# Varying a nanobody against CheD, side chain by side chain

The target was the probable chemoreceptor glutamine deamidase CheD from Acetobacter.

Target sequence: MLDADTILVTQGEMCISADPKIIIRTLVGSCIAACMFDSEAKIGGMNHFLLPDGSGISAASRLSYGFHAMECLINGLVKQGARKSNLCCKLFGGANIRSSLGDIGTRNAQFATDFLNSEGIPCVGASLGGDRGRKIRFWPVIGKAQQFMICDDFLLNHELETAKKDLLRRQNSAVQEVEFF

Starting nanobody, numbered sequentially along the chain: DVQLVESGGGLVQPGGSLRLSCAASGFTFSNYIMGWFRQAPGKEREFIGAIGAFTSFAYYADSEQGRFTISRDNSKNTLYLQMNSLRPEDTAVYYCAKISPPGHYDESDEELFYWGQGTLVTVSS

Co-folded model of the target and the binder:
């Protein structure tokens, strides 16, 4: 029961809540966590997304994941009583974890930043880039966020492997590539 | 049944402008991200850009260099492509596309896109 009020959001997922007891948490490396809220309506939400890369996935397909994630978060908040003009956002993630592409995290962060700018949604807090993963906790009703940097790649890899095993036991949800969430 | 019908193509001189339209039916237009693609003879289909369903955000492929503008009118179920400063290399069949939400990260383009019939744009001196 200690975790009844804490919700884990993983790759491709979203959570919206107006319950002041709820804390939404996630782990991001090169992925983006967007924490969006309306403090007047006392409602917020978090998504977790990346722009996937790989053979057989076109540029248009990659962008649709980020487009869909951000639009679903905004639409979900508005349907539950937020006003778009009152939305604020905090962005986390976009680390450049060592890979063959080298800058996937930067591209994810740039997409999220450009999206918010185009929509006129203030980014009132951000921690983007770098080379380390982040644990994020978000209080959707008050718009508070906490970040903890992951300083040990061994512990991050172990945590990722454990999460992958749990998800696979739950019939193939979310995680498709070991190096990204 | 989903239908996307492009129009507004034709012959235009270099430096000219065209506005393409895409009339959509058979689905709730306002719920879907929409895009524009083109295919020149003997080449692969090329992404031009996309526009959000619930937002005004539009993304453009780097190759367009600010010459094209995508817009939509949800009250008319219509997607638009404004093309300016046209060049002979813009000669192609232009397609609008309905972009489905991705279900898995390994989905192919055939599963994500529904294509219109296309409209021919010829840029000729």
């Amino acid at each position: 029961m200690l975790d009844a009020d804490t919700i884990l959001v993983t790759q491709g997922e979203m959570c919206i809540s107006a319950d002041p007891k709820i804390i939404i948490r996630t782990l991001v490396g090169s992925c983006i966590a967007a924490c969006m809220f309306d403090s007047e309506a006392k409602i917020g939400g978090m998504n977790h997304f990346l722009l996937p890369d790989g053979s057989g996935i076109s540029a248009a397909s990659r962008l649709s994941y980020g487009f869909h994630a951000m639009e679903c978060l905004i639409n979900g908040l508005v349907k539950q009583g937020a006003r778009k003009s009152n939305l604020c956002c905090k962005l986390f993630g976009g680390a450049n974890i060592r890979s063959s592409l080298g800058d996937i995290g930067t591209r994810n962060a740039q997409f999220a930043t450009d999206f918010l700018n185009s929509e006129g949604i203030p980014c009132v807090g951000a921690s983007l880039g770098g080379d380390r993963g982040r644990k994020i906790r978000f209080w959707p009703v008050i718009g508070k966020a906490q970040q903890f940097m992951i300083c040990d790649d061994f512990l991050l890899n172990h945590e990722l492997e454990t999460a992958k095993k749990d998800l696979l036991r739950r019939q193939n949800s979310a995680v498709q590539e070991v190096e990204f969430f | 049944d989903v239908q996307l019908v492009e129009s507004g193509g034709g012959l235009v001189q270099p430096g000219g402008s065209l506005r393409l339209s895409c009339a959509a039916s058979g689905f709730t237009f306002s719920n879907y991200i929409m895009g524009w693609f083109r295919q020149a003879p003997g080449k692969e289909r090329e992404f031009i850009g996309a526009i959000g369903a619930f937002t005004s955000f539009a993304y453009y492929a780097d190759s367009e260099q600010g010459r094209f503008t995508i817009s939509r009118d949800n009250s008319k179920n219509t997607l638009y492509l404004q093309m300016n400063s046209l060049r002979p290399e813009d000669t192609a069949v232009y397609y609008c596309a309905k972009i489905s939400p991705p279900g898995h990260y390994d989905e192919s383009d055939e599963e994500l896109f529904y294509w219109g019939q296309g409209t021919l744009v010829t840029v000729s001196s």

All structures and binding changes described here were predicted by a computational model, and none was observed in an experiment.

## 1. I51V and S56E

The first variant combined I51V and S56E in CDR2 and ranked worse than the starting design, which remained the baseline. The binder's Ile51 had only grazed target Phe67, whereas Ser56 had hydrogen-bonded to target Glu119 through both backbone and side chain. The variant could not be placed reliably on the target. Repulsion between two glutamates was a plausible cause, but neither change was tested alone.

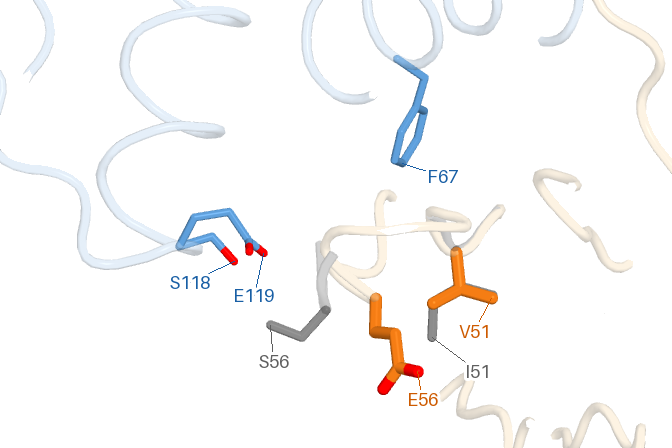
I51V and S56E laid onto the earlier pose, with old side chains in gray, new ones in orange, and target Phe67, Ser118 and Glu119 in blue. Here and below, any dashes link polar atoms that lie close in one sampled model; a bond that most other predictions lack is treated as absent in the text.

## 2. F57K

With F57K in CDR2, predicted affinity was far lower. The binder's Phe57 had nestled against target Phe67, Phe111, Phe115 and Ser118, its backbone hydrogen-bonded to Glu119. No trustworthy arrangement emerged for the lysine variant. A patch so rich in aromatic rings probably offered a flexible, charged side chain too little in return for leaving water.

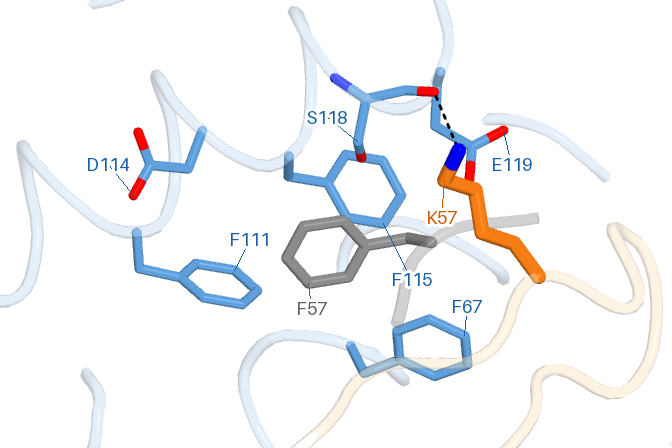
F57K beside target Phe67, Phe111, Phe115 and Ser118.

## 3. G52H

G52H, also in CDR2, produced a large predicted loss. The binder's Gly52 had sat just within reach of target Phe67 and Glu71, and with histidine there the binding geometry became uncertain. Glycine takes up minimal room and permits unusual backbone angles, so a ring may have crowded the interface or distorted the loop.

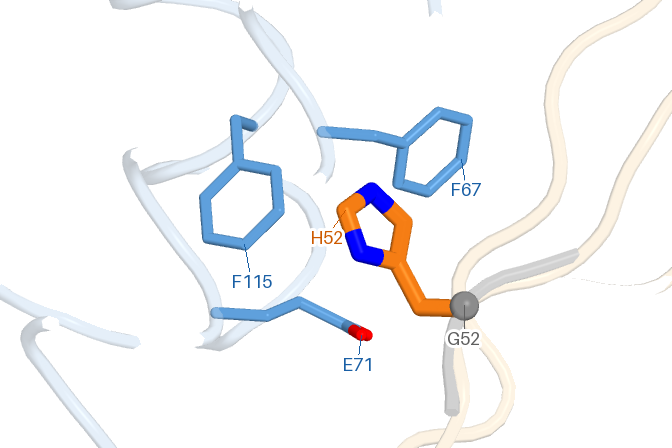
G52H laid onto the earlier pose, near target Phe67, Glu71 and Phe115.

## 4. P101Y

The CDR3 change P101Y was favored by the calculation and became the baseline. Proline had contacted target His68, and the larger tyrosine reached Ser64 and Tyr65 as well.

The binder also shifted. Its Ile33, Phe37 and Phe47 picked up target Ser64, Ile57 and Gly56, respectively, while CDR3 gave up some contacts, including Asp109's hydrogen bond to target Ser61. The benefit could have come from the ring or from this repositioning.

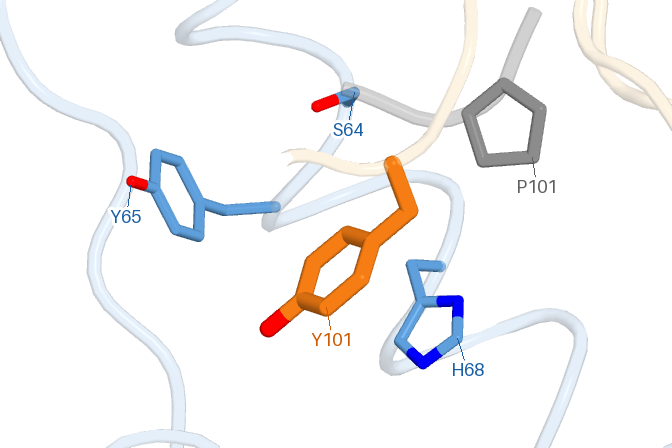
P101Y alongside target Ser64, Tyr65 and His68.

## 5. G103R

Adding G103R in CDR3 gave a better predicted binder, and the change was kept. Neither glycine nor arginine made a lasting contact with the target, so direct interactions did not explain the result. Elsewhere, binder Asp109 regained its hydrogen bond to target Ser61, binder Leu112 settled against that same serine, and binder Phe54 reached target Phe180. An indirect effect on loop shape was one possibility.

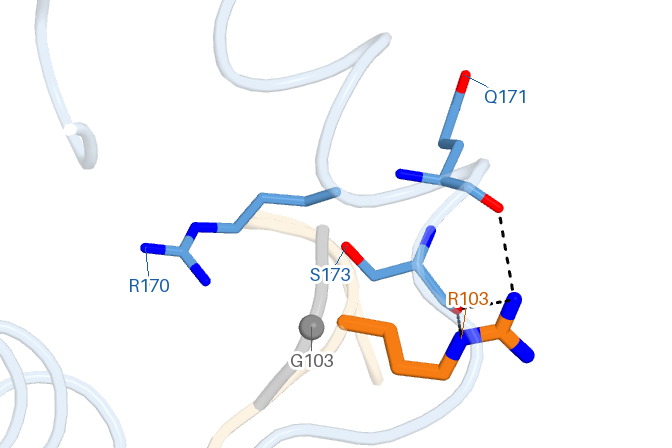
G103R with target Arg170, Gln171 and Ser173.

## 6. F54E

Predicted affinity was lower with F54E in CDR2. The binder's Phe54 had lain against target Glu71, Ile74, Asn75 and Phe180, with a backbone hydrogen bond to Glu71. Glutamate exchanged all this for a hydrogen bond to Asn75, and binder Leu112 lost touch with target Ser61. The new bond apparently could not make up for removing the ring and bringing a negative charge near Glu71.

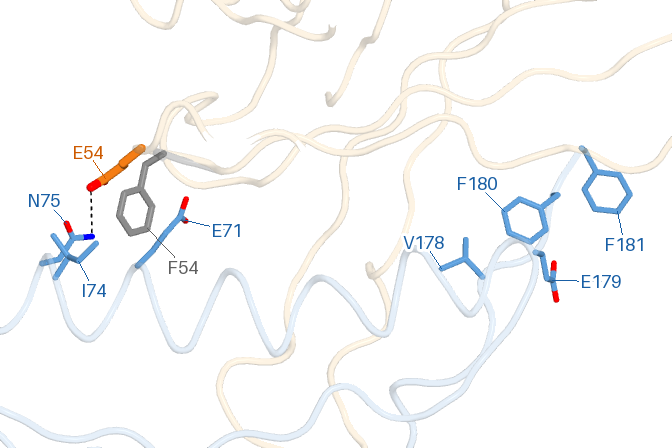
F54E near target Glu71, Ile74, Asn75 and Phe180.

## 7. Y101Q

Y101Q in CDR3 ranked about level with the baseline, so tyrosine stayed. By this stage the binder's Tyr101 contacted only target His68, and glutamine did the same, although binder Asp109 lost a hydrogen bond to target Ser58. This suggested that an aromatic ring was dispensable at position 101 in this background.

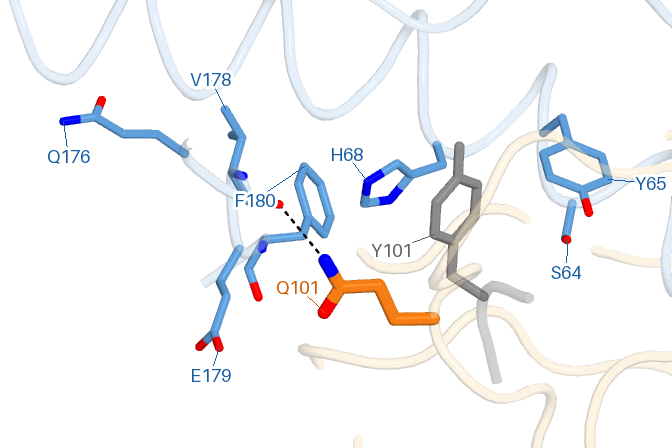
Y101Q with target Ser64, Tyr65 and His68.

## 8. I33V and F54D

Pairing I33V in CDR1 with F54D in CDR2 made a far poorer predicted binder. The shorter Val33 still met target Phe67 but no longer reached Ser64. Binder Asp54 merely brushed target Glu71, having lost the ring's packing and the backbone hydrogen bond. The backbone bond from binder His104 to target Tyr65 disappeared too. The result echoed F54E, though the cost could not be divided between the two changes.

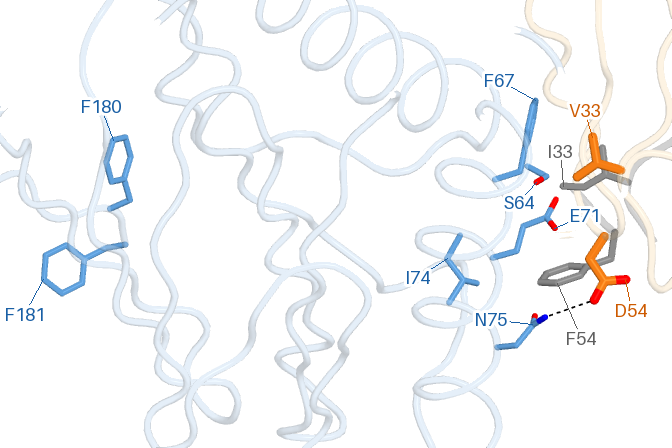
I33V and F54D among target Ser64, Phe67, Glu71, Ile74 and Asn75.

## 9. N31L

N31L in CDR1 was strongly disfavored by the calculation. The binder's Asn31 had made only glancing contact with target Val178, Glu179 and Phe180, and leucine found no consistent partner. The binder moved, separating its Ile33 from target Ser64 and its Phe54 from target Phe180. A polar side chain may have suited this edge position better, but such light contacts did not account for the size of the loss.

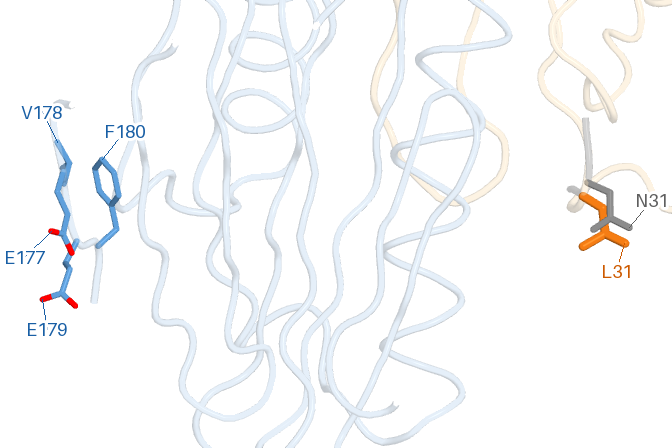
N31L near target Glu177, Val178, Glu179 and Phe180.

## 10. Y101P and D106G

Two CDR3 changes, Y101P and D106G, together brought a predicted gain and joined Arg103 in a new baseline. The restored Pro101 kept the contact with target His68. Binder Asp106 had lacked a regular partner, whereas Gly106 formed a backbone hydrogen bond to target Tyr65.

The pose shifted as well. Binder Ala50 met target Phe67 and binder Thr55 traded target Phe115 for Ile74, among other adjustments. Glycine's flexibility may have let the loop approach Tyr65, although neither change was isolated in this background.

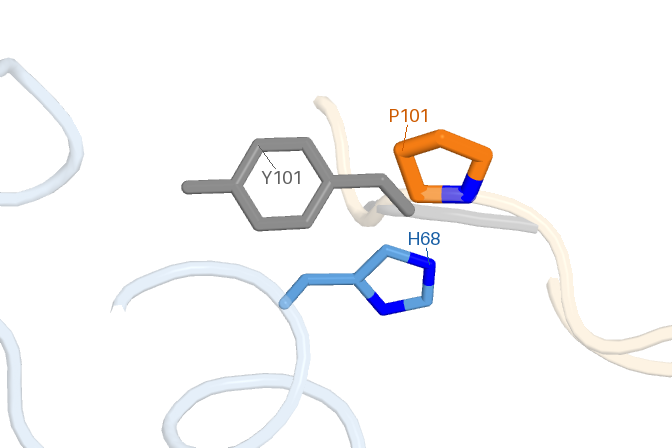
Y101P beside target His68, with the old binder laid onto the new pose.

## 11. Y59W

The CDR2 variant Y59W ranked worse than this baseline. Tyrosine and tryptophan both rested against target Leu63, so the larger ring gained no new partner. Meanwhile, binder Ser56 lost its side-chain hydrogen bond to target Glu119. The extra bulk may have nudged the neighboring stretch of CDR2 out of alignment.

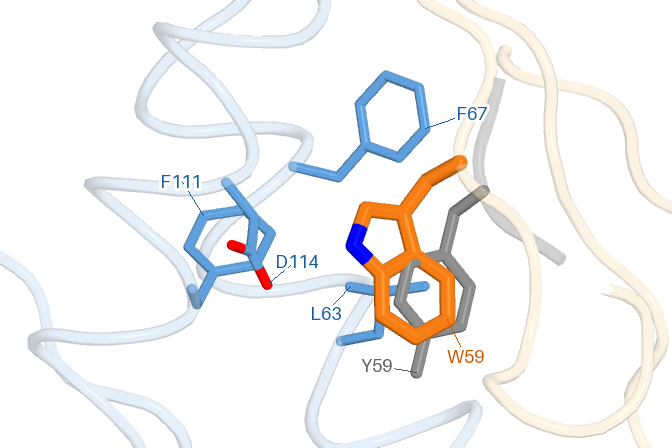
Y59W with target Leu63, Phe67, Phe111 and Asp114.

## 12. F54Y

F54Y added a hydroxyl to a CDR2 ring, and predicted affinity was lower. Like phenylalanine, the binder's Tyr54 leaned on target Glu71 and Asn75 and made a backbone hydrogen bond to Glu71. The only contact lost was between binder Ala50 and target Phe67. The local contacts left this preference unexplained, but being aromatic was evidently not enough.

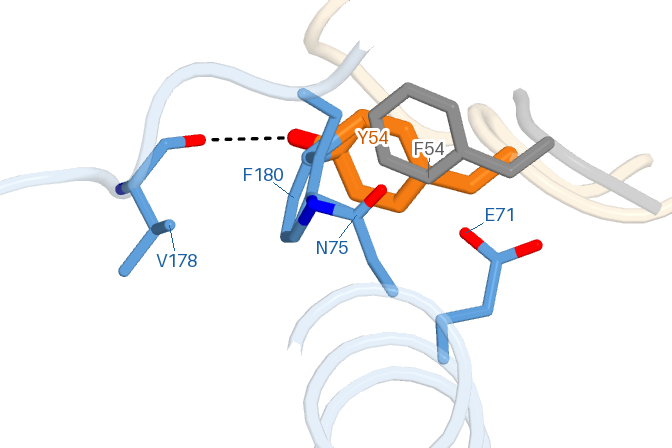
F54Y beside target Glu71 and Asn75.

## 13. Y105S

A large predicted loss followed Y105S in CDR3. The binder's Tyr105 had covered Leu50 and Pro52 in a target loop, whereas serine only skimmed target Tyr65. Hydrogen bonds from binder Glu107 to target Tyr65 and from binder Asp109 to target Ser58 also vanished, and new packing elsewhere did not compensate. The ring probably both buried nonpolar surface and steadied CDR3, jobs for which serine was too small.

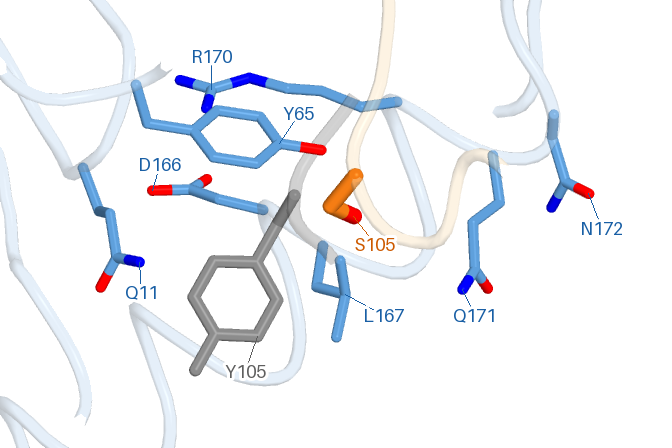
Y105S with target Gln11, Tyr65, Leu167 and Arg170.

## 14. I33Y

The calculation disfavored I33Y in CDR1. Tyrosine preserved isoleucine's contacts with target Phe67, His68 and Glu71 and added a hydrogen bond to His68. Binder Tyr59 gained contact with target Phe67 as Ala50 lost it, and binder Ser56 no longer hydrogen-bonded to target Glu119 at all. The larger side chain seemed to earn its new bond at the expense of CDR2's fit.

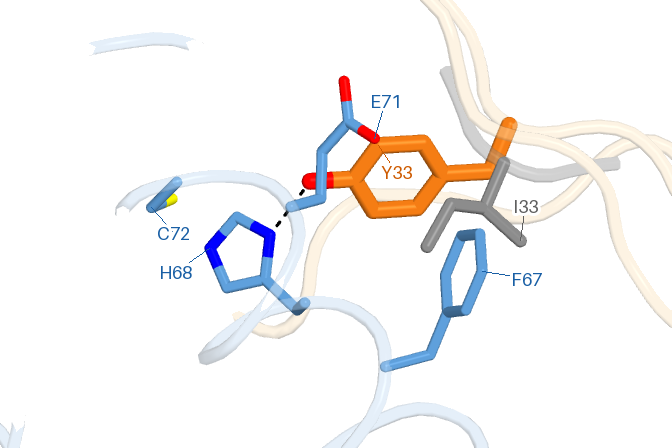
I33Y next to target Phe67, His68, Glu71 and Cys72.

## 15. A53I and P102Q

Combining A53I in CDR2 with P102Q in CDR3 gave a variant that ranked far worse. The backbone of binder Ala53 had hydrogen-bonded to target Glu71, while binder Pro102 had fitted against target Ser64, Tyr65 and His68. The new complex was too uncertain to interpret. Crowding by the branched isoleucine, loss of proline's compact rigidity, or both could have been responsible.

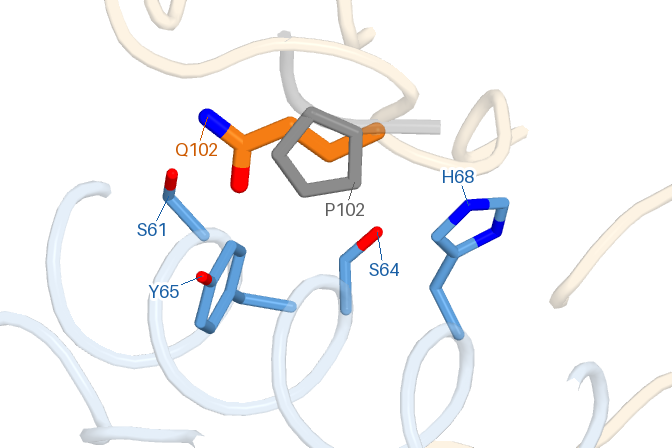
P102Q near target Ser61, Ser64, Tyr65 and His68.

## 16. G106S

Predicted affinity was much lower after G106S in CDR3. The backbones of binder Gly106 and Glu107 had both hydrogen-bonded to target Tyr65. Both bonds disappeared and serine made no persistent contact, although binder Tyr105 now touched Tyr65. Since neither aspartate nor serine at position 106 made glycine's bond, the loop probably needed glycine's small size or backbone freedom there.

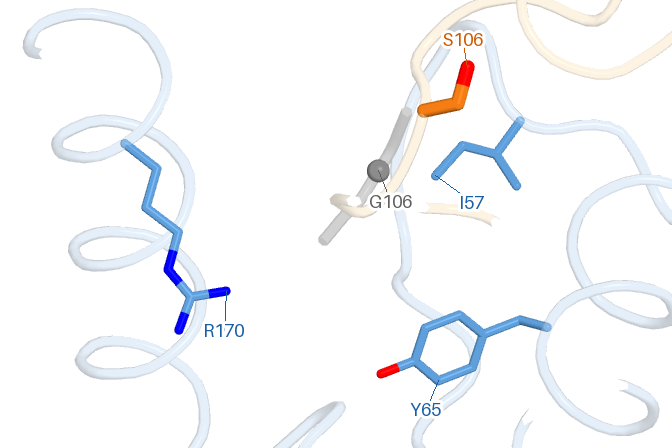
G106S with target Ile57, Tyr65 and Arg170.

## 17. F57Y

F57Y in CDR2 made a better predicted binder and was adopted. Tyrosine retained phenylalanine's contacts with target Phe67, Phe111, Phe115, Ser118 and Glu119, including the backbone hydrogen bond to Glu119. Unlike lysine, it preserved a ring for the aromatic patch. Its hydroxyl may have suited the polar rim, but no new contact appeared to explain the gain.

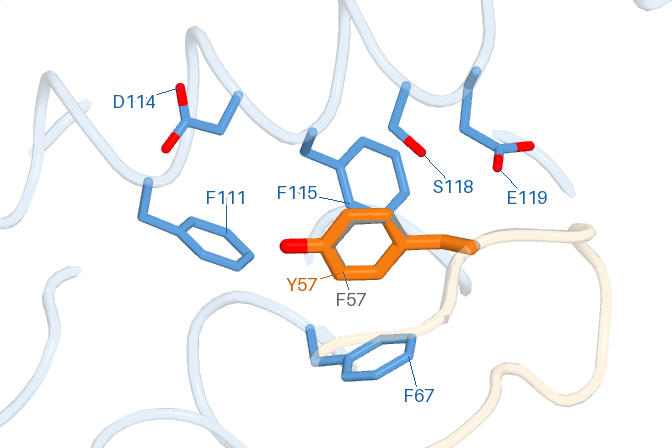
F57Y among target Phe67, Phe111, Phe115, Ser118 and Glu119.

## What this target wants from a binder

Variant 17 was the best design overall, differing from the start by F57Y, G103R and D106G. It ranked far better than the starting nanobody, and its interface was predicted with confidence.

Final sequence: DVQLVESGGGLVQPGGSLRLSCAASGFTFSNYIMGWFRQAPGKEREFIGAIGAFTSYAYYADSEQGRFTISRDNSKNTLYLQMNSLRPEDTAVYYCAKISPPRHYGESDEELFYWGQGTLVTVSS

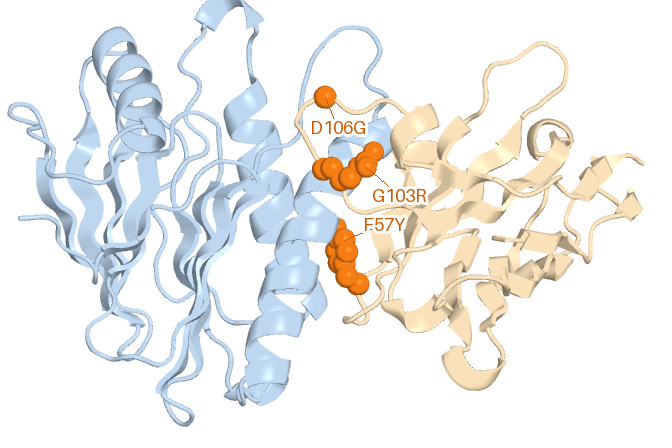
The final complex, with the target in pale blue, the binder in pale orange and the side chains that differ from the start as orange spheres.

The predictions favored a binder whose CDR2 fitted closely against the target helices bearing Phe67, Glu71, Phe115 and Glu119. That meant an aromatic ring at binder position 57, preferably tyrosine, with phenylalanine at 54 and glycine at 52. Binder residues 53 to 57 supplied hydrogen bonds to the two target glutamates, largely through the backbone and also through the hydroxyls of Thr55 and Ser56.

In CDR3, the calculation preferred a large ring at 105 to serine, and glycine at 106, where the backbone met target Tyr65. Arginine was favored at 103 without a direct partner, while 101 appeared more tolerant. The binder's Phe37, Phe47, Asp109, Leu112 and Phe113 completed the interface along target Ser58 to Leu63, but were never varied.

The predictions argued against lysine on the aromatic patch, acidic side chains near the target's glutamates, leucine at binder position 31, and extra bulk in place of Ile33 or Tyr59. Those last two positions showed how a larger side chain could keep its own contacts while hydrogen bonds elsewhere were lost.